# Designing a minibinder against a Bacillales N-acetyltransferase domain

The starting design is a 66-residue minibinder that meets its target, an N-acetyltransferase domain-containing protein from Bacillales, mainly through loops and strands. All structures and binding outcomes here are computed predictions, not measurements.

Target sequence: MGRNNLNIVSLERATIPDAEAIFNMQVKAFMPLMEKYKDYDINPANETIDRVVSRITNPQGIFYKILLDTKLVGGIRIFWKEDVHFWISPMFISPTHQGQGIAKKAILLVEESFPQAISWELATILEEERNCHLYEKMGYIQTGEKRRINDNTTLVFYKKSV

Starting binder sequence: MEKLKLILTDYPGYFKTVNYEAYLIRREGDTLFFKMPVAGNKSQTQEVPYTLEQIANSPDLRLEKI

This is the structural model for those sequences.
């Protein structure tokens, strides 16, 4: 039983045939957060597959598949304006692969792919401290902007200036 | 040719809405071609095709007359 598992995280541009797999994983990854925070209007678990297709086909963005070796384990989507201001949204890792540093590696890979970027921005739930710590360790700084979604949920915004 | 622009609205989930505008360059049947910039190079553009069906079915695309 020989196995060449190198545990290499890589990114591959999604295409329309990938939309169903990405959509299903997006729902699975975000549903627990939606149940916890009740952010129904903005949570990616409530998006339609048509939104995933639209993001895959948007030329002002890229929806990447996150692969561990050859296995789909998540998604990271970027989009930009004026070719130098970049956003990451959404990003998710399959629940069975969370907590293994895959998200950090995926973020580094997209940042390295666009050396012309002046800034990277993202938003997250303030009350989900693990995610906030991840972004802060990666050099993202809260902008100070906050948006209250409901009694238990506050969006905070992070920016990394390059 | 009729002067049209495409409005591409990007909704980033937890983030604010971002709008892009692109102008129609040419049409081939039900396929419209729009001029859009290439990421990473401000001085370069590309032609991006969308069919009328794609535009009609997308939650993020609409056409406007200029």
């Amino acid at each position: 039983m020989g196995r060449n598992n190198l545990n290499i995280v890589s990114l591959e541009r999604a295409t329309i045939p990938d939309a169903e797999a990405i959509f299903n994983m997006q729902v699975k990854a975000f549903m627990p957060l939606m149940e916890k925070y009740k952010d129904y209007d903005i949570n990616p678990a409530n998006e339609t597959i048509d939104r995933v297709v639209s993001r895959i086909t948007n030329p002002q963005g890229i929806f990447y598949k996150i692969l561990l070796d050859t296995k789909l384990v998540g998604g990271i989507r970027i989009f930009w304006k004026e070719d130098v201001h970049f956003w990451i949204s959404p990003m998710f890792i399959s629940p069975t692969h969370q907590g293994q540093g895959i998200a950090k590696k995926a973020i580094l890979l997209v940042e390295e792919s666009f050396p012309q970027a002046i800034s990277w921005e993202l938003a997250t739930i303030l009350e989900e401290e693990r995610n906030c710590h991840l972004y802060e360790k990666m050099g993202y700084i809260q902008t100070g902007e906050k948006r209250r979604i409901n009694d238990n949920t506050t969006l905070v915004f992070y920016k990394k200036s390059v | 040719m009729e002067k049209l622009k495409l409005i591409l609205t990007d909704y980033p989930g937890y983030f604010k809405t971002v709008n892009y505008e692109a102008y129609l360059i040419r049409r081939e049947g039900d396929t419209l071609f729009f001029k859009m910039p290439v990421a990473g190079n401000k001085s370069q553009t590309q032609e991006v095709p969308y069919t009328l069906e794609q535009i009609a079915n997308s939650p993020d695309l609409r056409l406007e007359k200029i």

The binder loop from D10 to N19 lies across target strands bearing R77, F79 and W87. Binder Y20, M36, P37 and V48 gather at the target's P59–Q60 loop, while binder D60 meets R51 and S54 on a target helix. Every mutation is made in the working design, the best binder so far.

## The binder's loops and adjoining strands

Binder Y11 rests on target R51 and makes a backbone hydrogen bond to R55, while binder A39 touches target W80. How does binding compare after Y to F at position 11 and A to P at position 39?

It is predicted to be about the same, so the working design stays. In a shifted pose, F11 keeps target R51 but loses the R55 bond, and P39 reaches target R13, P59 and I62. Gains and losses may cancel.

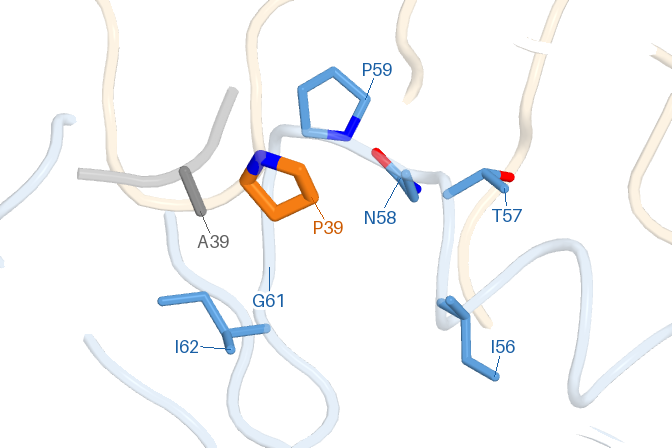
A to P at position 39 near target P59 and I62, with the old side chain gray, the new one orange and target residues blue. In every panel, a dashed line is a polar contact in that particular model; the text follows the consensus of the predictions, so the two can differ.

Binder Y20 lies against target Q60 and W80, hydrogen bonding to the W80 backbone, and binder V48 touches target P59. Is binding diminished by Y to S at position 20 with V to S at position 48?

Yes, predicted binding falls, and the pair is dropped. No reliable pose emerges. Serine is small and polar, so either mutation could remove useful packing.

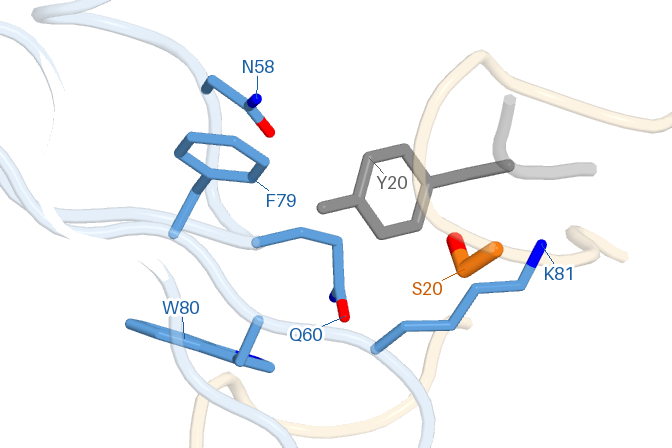
Y to S at position 20 near target Q60 and W80.

Binder A39 touches target W80, and binder Y50 only grazes target T57, N58 and P59. Does A to K at position 39 with Y to V at position 50 improve recognition?

No, predicted recognition worsens, and neither is kept. The placement is uncertain. Lysine may be repelled by target R13, or losing the tyrosine ring may unsettle the binder's strand.

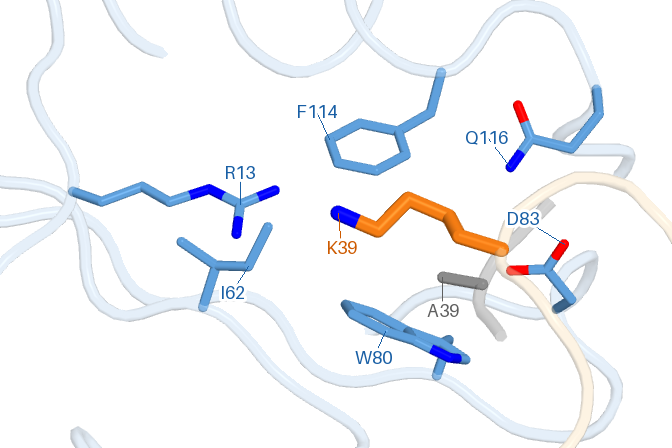
A to K at position 39 near target R13, I62 and W80.

Binder L8 leans on target N58, while binder P12 touches target F79 and makes a backbone hydrogen bond to S89. How does binding compare after L to P at position 8 and P to I at position 12?

The variant is predicted to bind more weakly and is set aside. It has no dependable pose. Proline lacks the backbone NH used in strand pairing, making position 8 a plausible but unproven culprit.

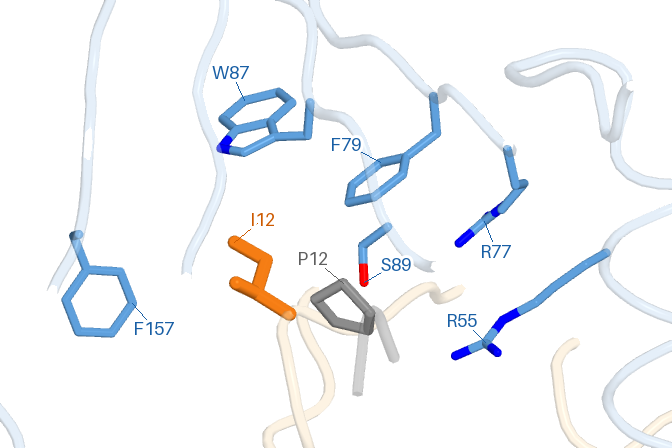
P to I at position 12 near target F79 and S89.

Binder Y14 sits against target I42, A123 and L155, and binder V18 against target F79 and K81. Is binding diminished by Y to W at position 14 with V to L at position 18?

No, predicted binding is about level, leaving the working design unchanged. W14 trades target A123 for R147 and F157, and L18 keeps only F79. The larger ring seems to fit, but the pose shifts and binder Y11 loses its contacts.

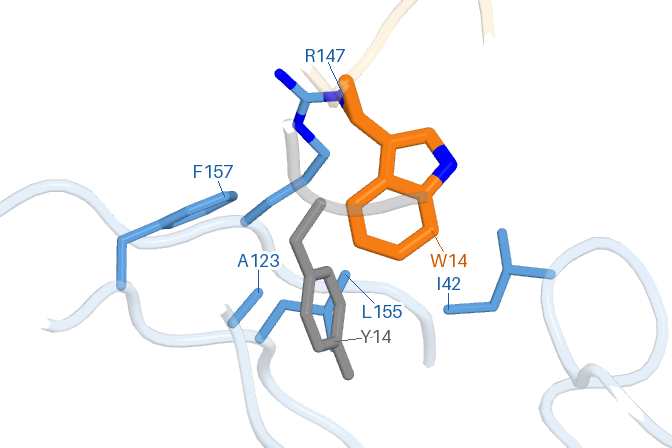
Y to W at position 14 among target I42, R147, L155 and F157.

Binder Y20 contacts target Q60 and W80, and binder P59 rests on target D50 and R51. Does Y to R at position 20 with P to F at position 59 improve recognition?

No, recognition is expected to worsen, so both are discarded. No trustworthy pose results. Arginine brings positive charge near target K81, and replacing proline may loosen the loop carrying binder D60.

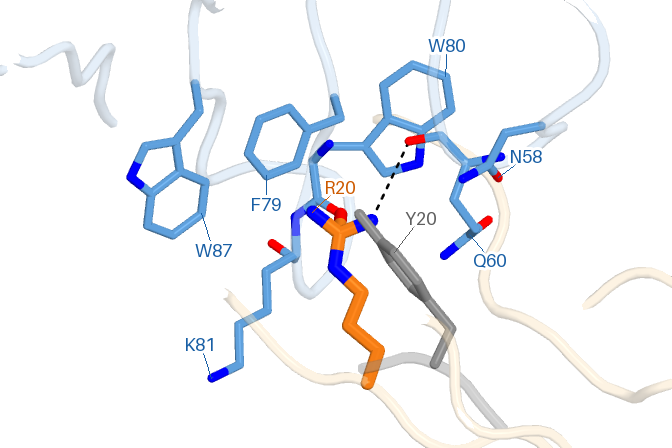
Y to R at position 20 near target Q60, W80 and K81.

Binder Y11 engages target R51 and R55, and binder V48 touches target P59. How does binding compare after Y to I at position 11 and V to K at position 48?

Modelled binding is weaker, and the working design stands. The pose is unresolved. Isoleucine lacks a flat ring to lay against arginine, and lysine puts charge at a nonpolar contact; either could be responsible.

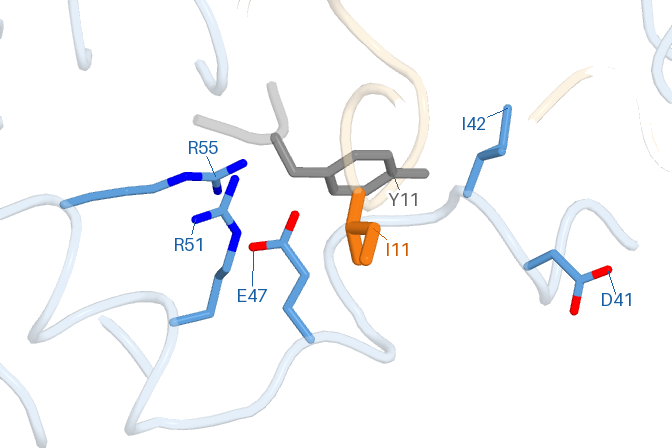
Y to I at position 11 near target R51 and R55.

Binder Y20 packs against target Q60 and W80 and hydrogen bonds to the W80 backbone. Is binding diminished by Y to F at position 20 alone?

No, it is predicted to be roughly undiminished, and tyrosine stays. The ring may matter more than its hydroxyl, though the variant's uncertain placement makes this tentative.

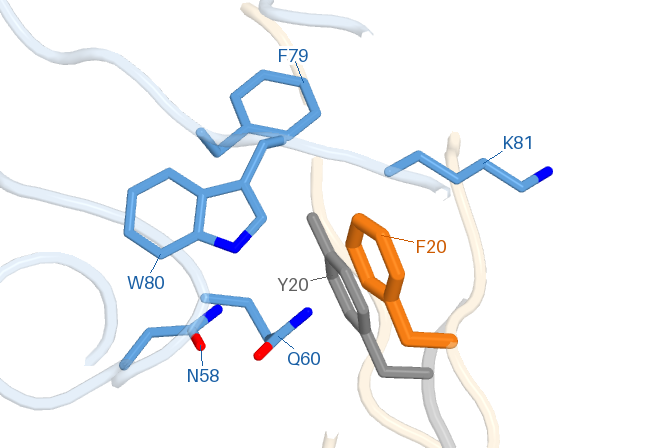
Y to F at position 20 near target Q60 and W80.

Binder P12 meets target F79 and S89, and binder A39 meets target W80. Does P to N at position 12 with A to P at position 39 improve recognition?

Yes, predicted recognition improves, and both enter the working design. N12 hydrogen bonds to target S89, P39 rests on target W80, and binder G13 gains a backbone hydrogen bond to target R147. Asparagine may suit this polar spot while proline stiffens its own loop, but their contributions cannot be separated.

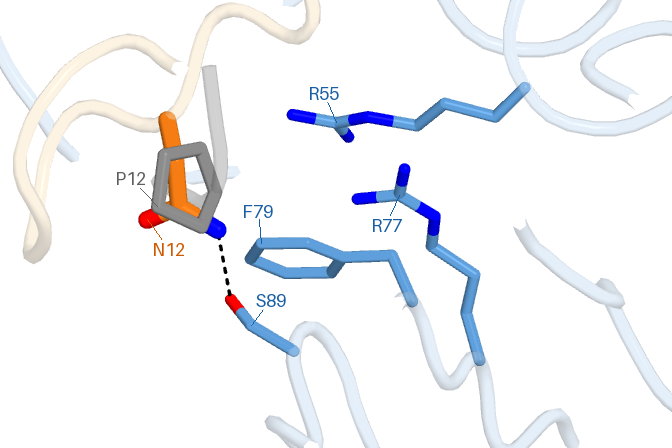
P to N at position 12 near target F79 and S89.

## The target's N58–Q60 loop and the surfaces around it

Binder L8 touches target N58, while binder Y20 contacts target Q60 and the W80 backbone. How does binding compare after L to Y at position 8 and Y to S at position 20?

The computed binding is weaker, and neither is retained. No convincing pose appears. Serine at 20 again accompanies a decline, suggesting that the ring matters, although it again has a partner mutation.

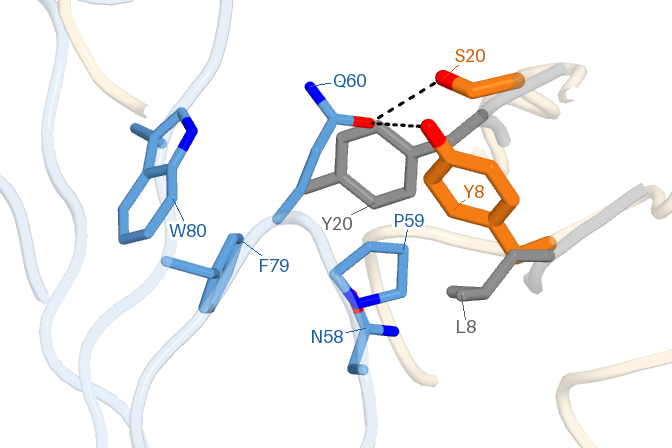
Y to S at position 20 and L to Y at position 8 near target N58, Q60 and W80.

Binder G13 makes a backbone hydrogen bond to target R147, and binder M36 lies against target P59. Is binding diminished by G to D at position 13 with M to A at position 36?

Yes, it is predicted to weaken, so the pair is left behind. The pose is unclear. Aspartate may restrict the loop or repel target E47, while alanine offers less packing surface.

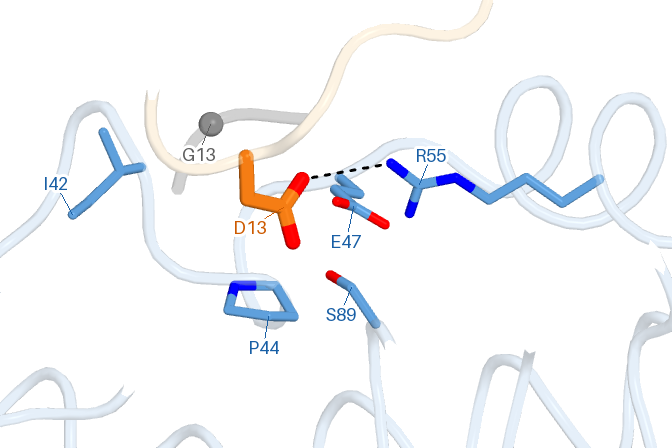
G to D at position 13 near target I42, E47 and R55.

Binder L8 touches target N58, while binder Y14 hydrogen bonds to target D39 and contacts I42, A123 and L155. Does L to S at position 8 with Y to M at position 14 improve recognition?

No, predicted recognition is essentially unaffected, and neither is adopted. The pose shifts, S8 has no lasting contact, and M14 lies against target R147 and L155. New contacts, including binder N19 with target N58, may offset the losses.

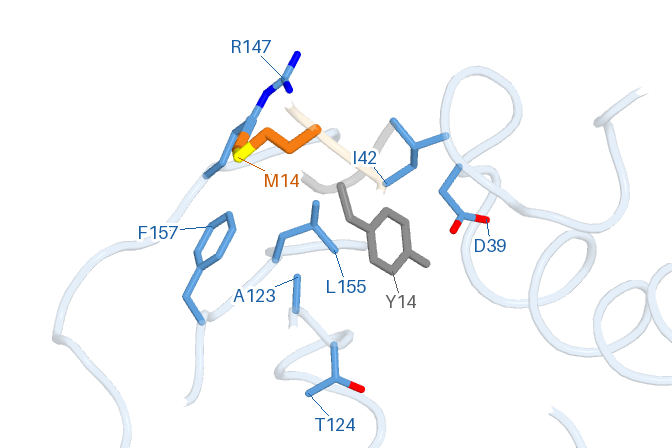
Y to M at position 14 near target R147 and L155.

Binder L8 rests on target N58, and binder V38 just brushes target D83. How does binding compare after L to I at position 8 and V to L at position 38?

The variant is expected to bind much like the working design, which is retained. I8 still touches target N58, and L38 finds no consistent partner. These similar hydrophobic side chains probably change little.

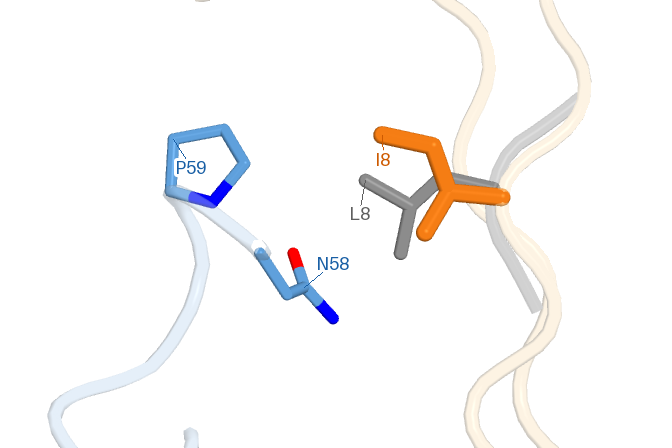
L to I at position 8 near target N58 and P59.

Binder Y11 contacts target R51 and R55, while binder D60 forms a salt bridge with target R51 and a hydrogen bond to S54. Is binding diminished by Y to E at position 11 with D to K at position 60?

Yes, predicted binding drops sharply, and both are rejected. No reliable pose remains. Lysine probably turns attraction to target R51 into repulsion, though losing the ring at 11 may also contribute.

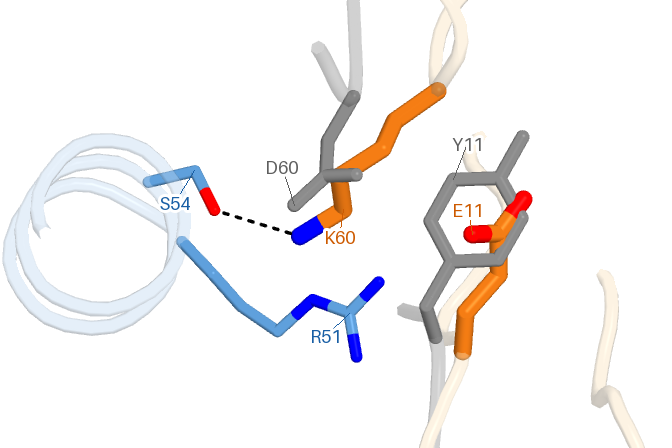
Y to E at position 11 and D to K at position 60 near target R51 and S54.

Binder K16 has no stable target contact, and binder Q46 only skims target P59. Does K to E at position 16 with Q to H at position 46 improve recognition?

Yes, modelled recognition improves, and both join the working design. E16 forms a salt bridge with target K81, while H46 makes no lasting contact. The charge reversal is a plausible cause, but the pose also shifts, bringing binder Y20 onto target P59 and breaking its bond to W80.

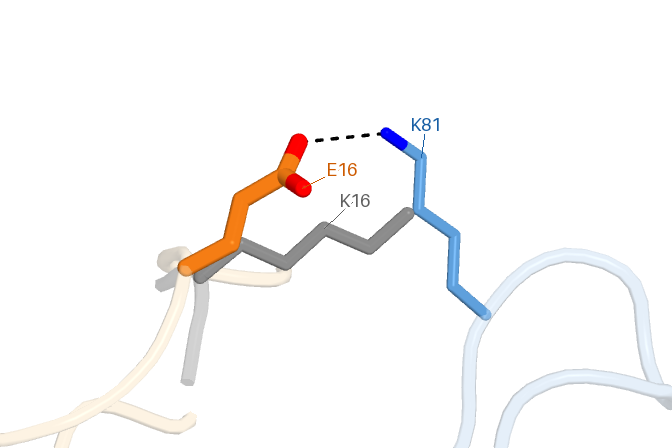
K to E at position 16 beside target K81.

Binder V48 now sits against target T57. How does binding compare after V to R at position 48?

It is predicted to be far weaker, so valine stays. The pose is undetermined, but this lone mutation implicates position 48 directly. Together with the serine and lysine designs, it suggests a need for a compact, nonpolar side chain.

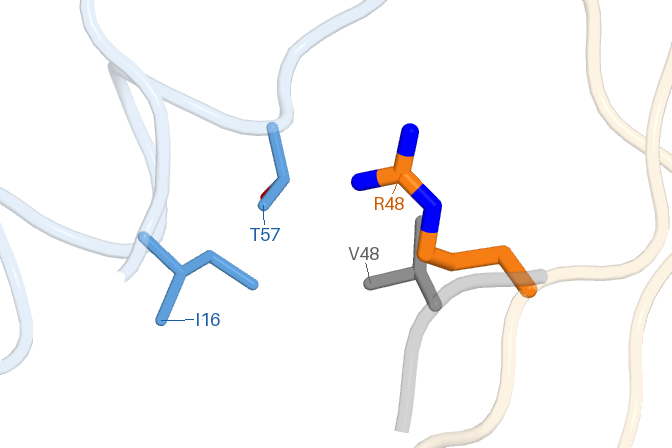
V to R at position 48 near target I16 and T57.

## The binder's helix and loop contacts

Binder P39 now touches target P59, and binder Q54 lies at the edge of target D50. Is binding diminished by P to F at position 39 with Q to H at position 54?

Yes, the prediction is much weaker binding, and neither is kept. No credible pose forms. Phenylalanine may be too bulky here, as lysine may have been, although the histidine cannot be cleared.

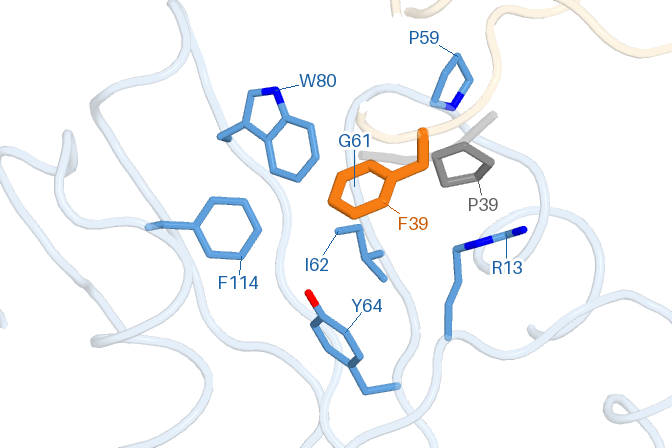
P to F at position 39 near target R13, P59 and I62.

Binder N19 has no persistent target contact, and binder N57 hardly reaches target D50. Does N to D at position 19 with N to S at position 57 improve recognition?

Yes, predicted recognition improves, and both are carried forward. S57 hydrogen bonds to target D50, D19 grazes target Q60, and binder P49 gains contact with target I16. Serine's hydroxyl suits a carboxylate partner, but the benefit could come from either mutation.

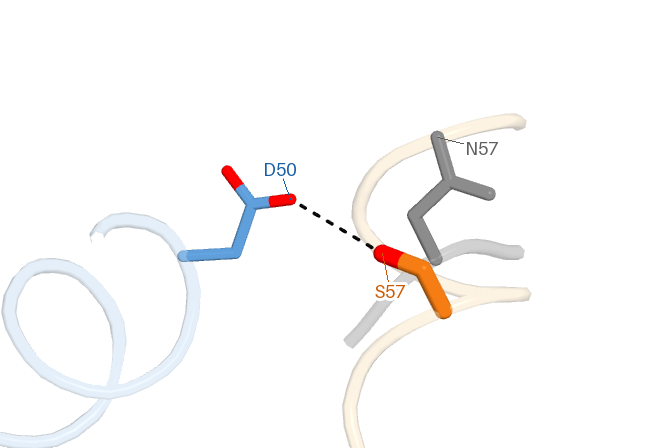
N to S at position 57 beside target D50.

Binder L52, in the helix, makes no regular contact with the target. How does binding compare after L to I at position 52?

The variant is predicted to bind more tightly and becomes the working design. I52 also stays clear of the target, so direct contacts do not explain the gain. An indirect adjustment is possible, since binder N12 and Y14 now touch target F79, while binder D10 leaves it.

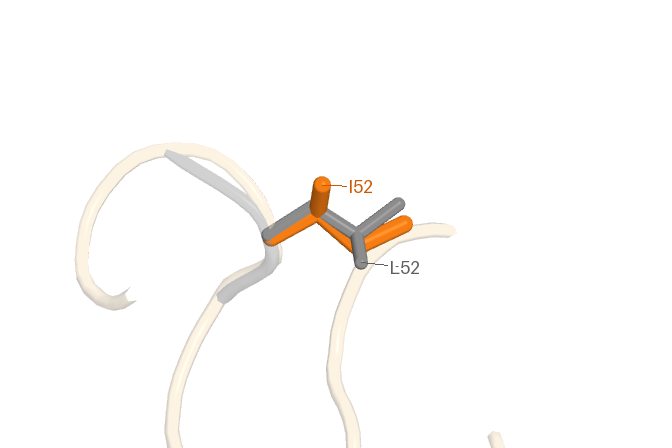
L to I at position 52, with no target residue close enough to draw.

## What the target wants from a binder

That design is the best overall, predicted with a confident interface and far better binding than the start. It carries N12, E16, D19, P39, H46, I52 and S57.

Final binder sequence: MEKLKLILTDYNGYFETVDYEAYLIRREGDTLFFKMPVPGNKSQTHEVPYTIEQIASSPDLRLEKI

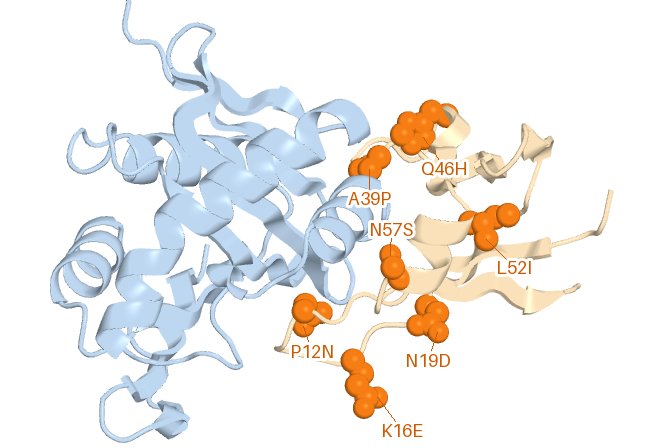
The whole final complex, with the target pale blue, the binder pale orange and side chains that differ from the start as orange spheres.

The predictions favor binder Y14 and F15 covering target F79 and W87, although tryptophan and methionine appear tolerated at 14. Around target T57, P59 and Q60, they favor an aromatic ring at binder position 20, proline at 39 and compact, nonpolar valine at 48.

The favored polar contacts pair binder D10 with target R77, binder D60 with target R51 and S54, and binder S57 with target D50. Binder N12 and E16 arrive with predicted gains, but their bonds to target S89 and K81 do not persist in the final model. Isoleucine at 52 appears to help indirectly.

The clearest thing to avoid is arginine at binder position 48. With less certainty, because the mutations come in pairs, the predictions also disfavor lysine at 60, bulky residues at 39, proline at 8, aspartate at 13 and loss of the ring at 11 or 20.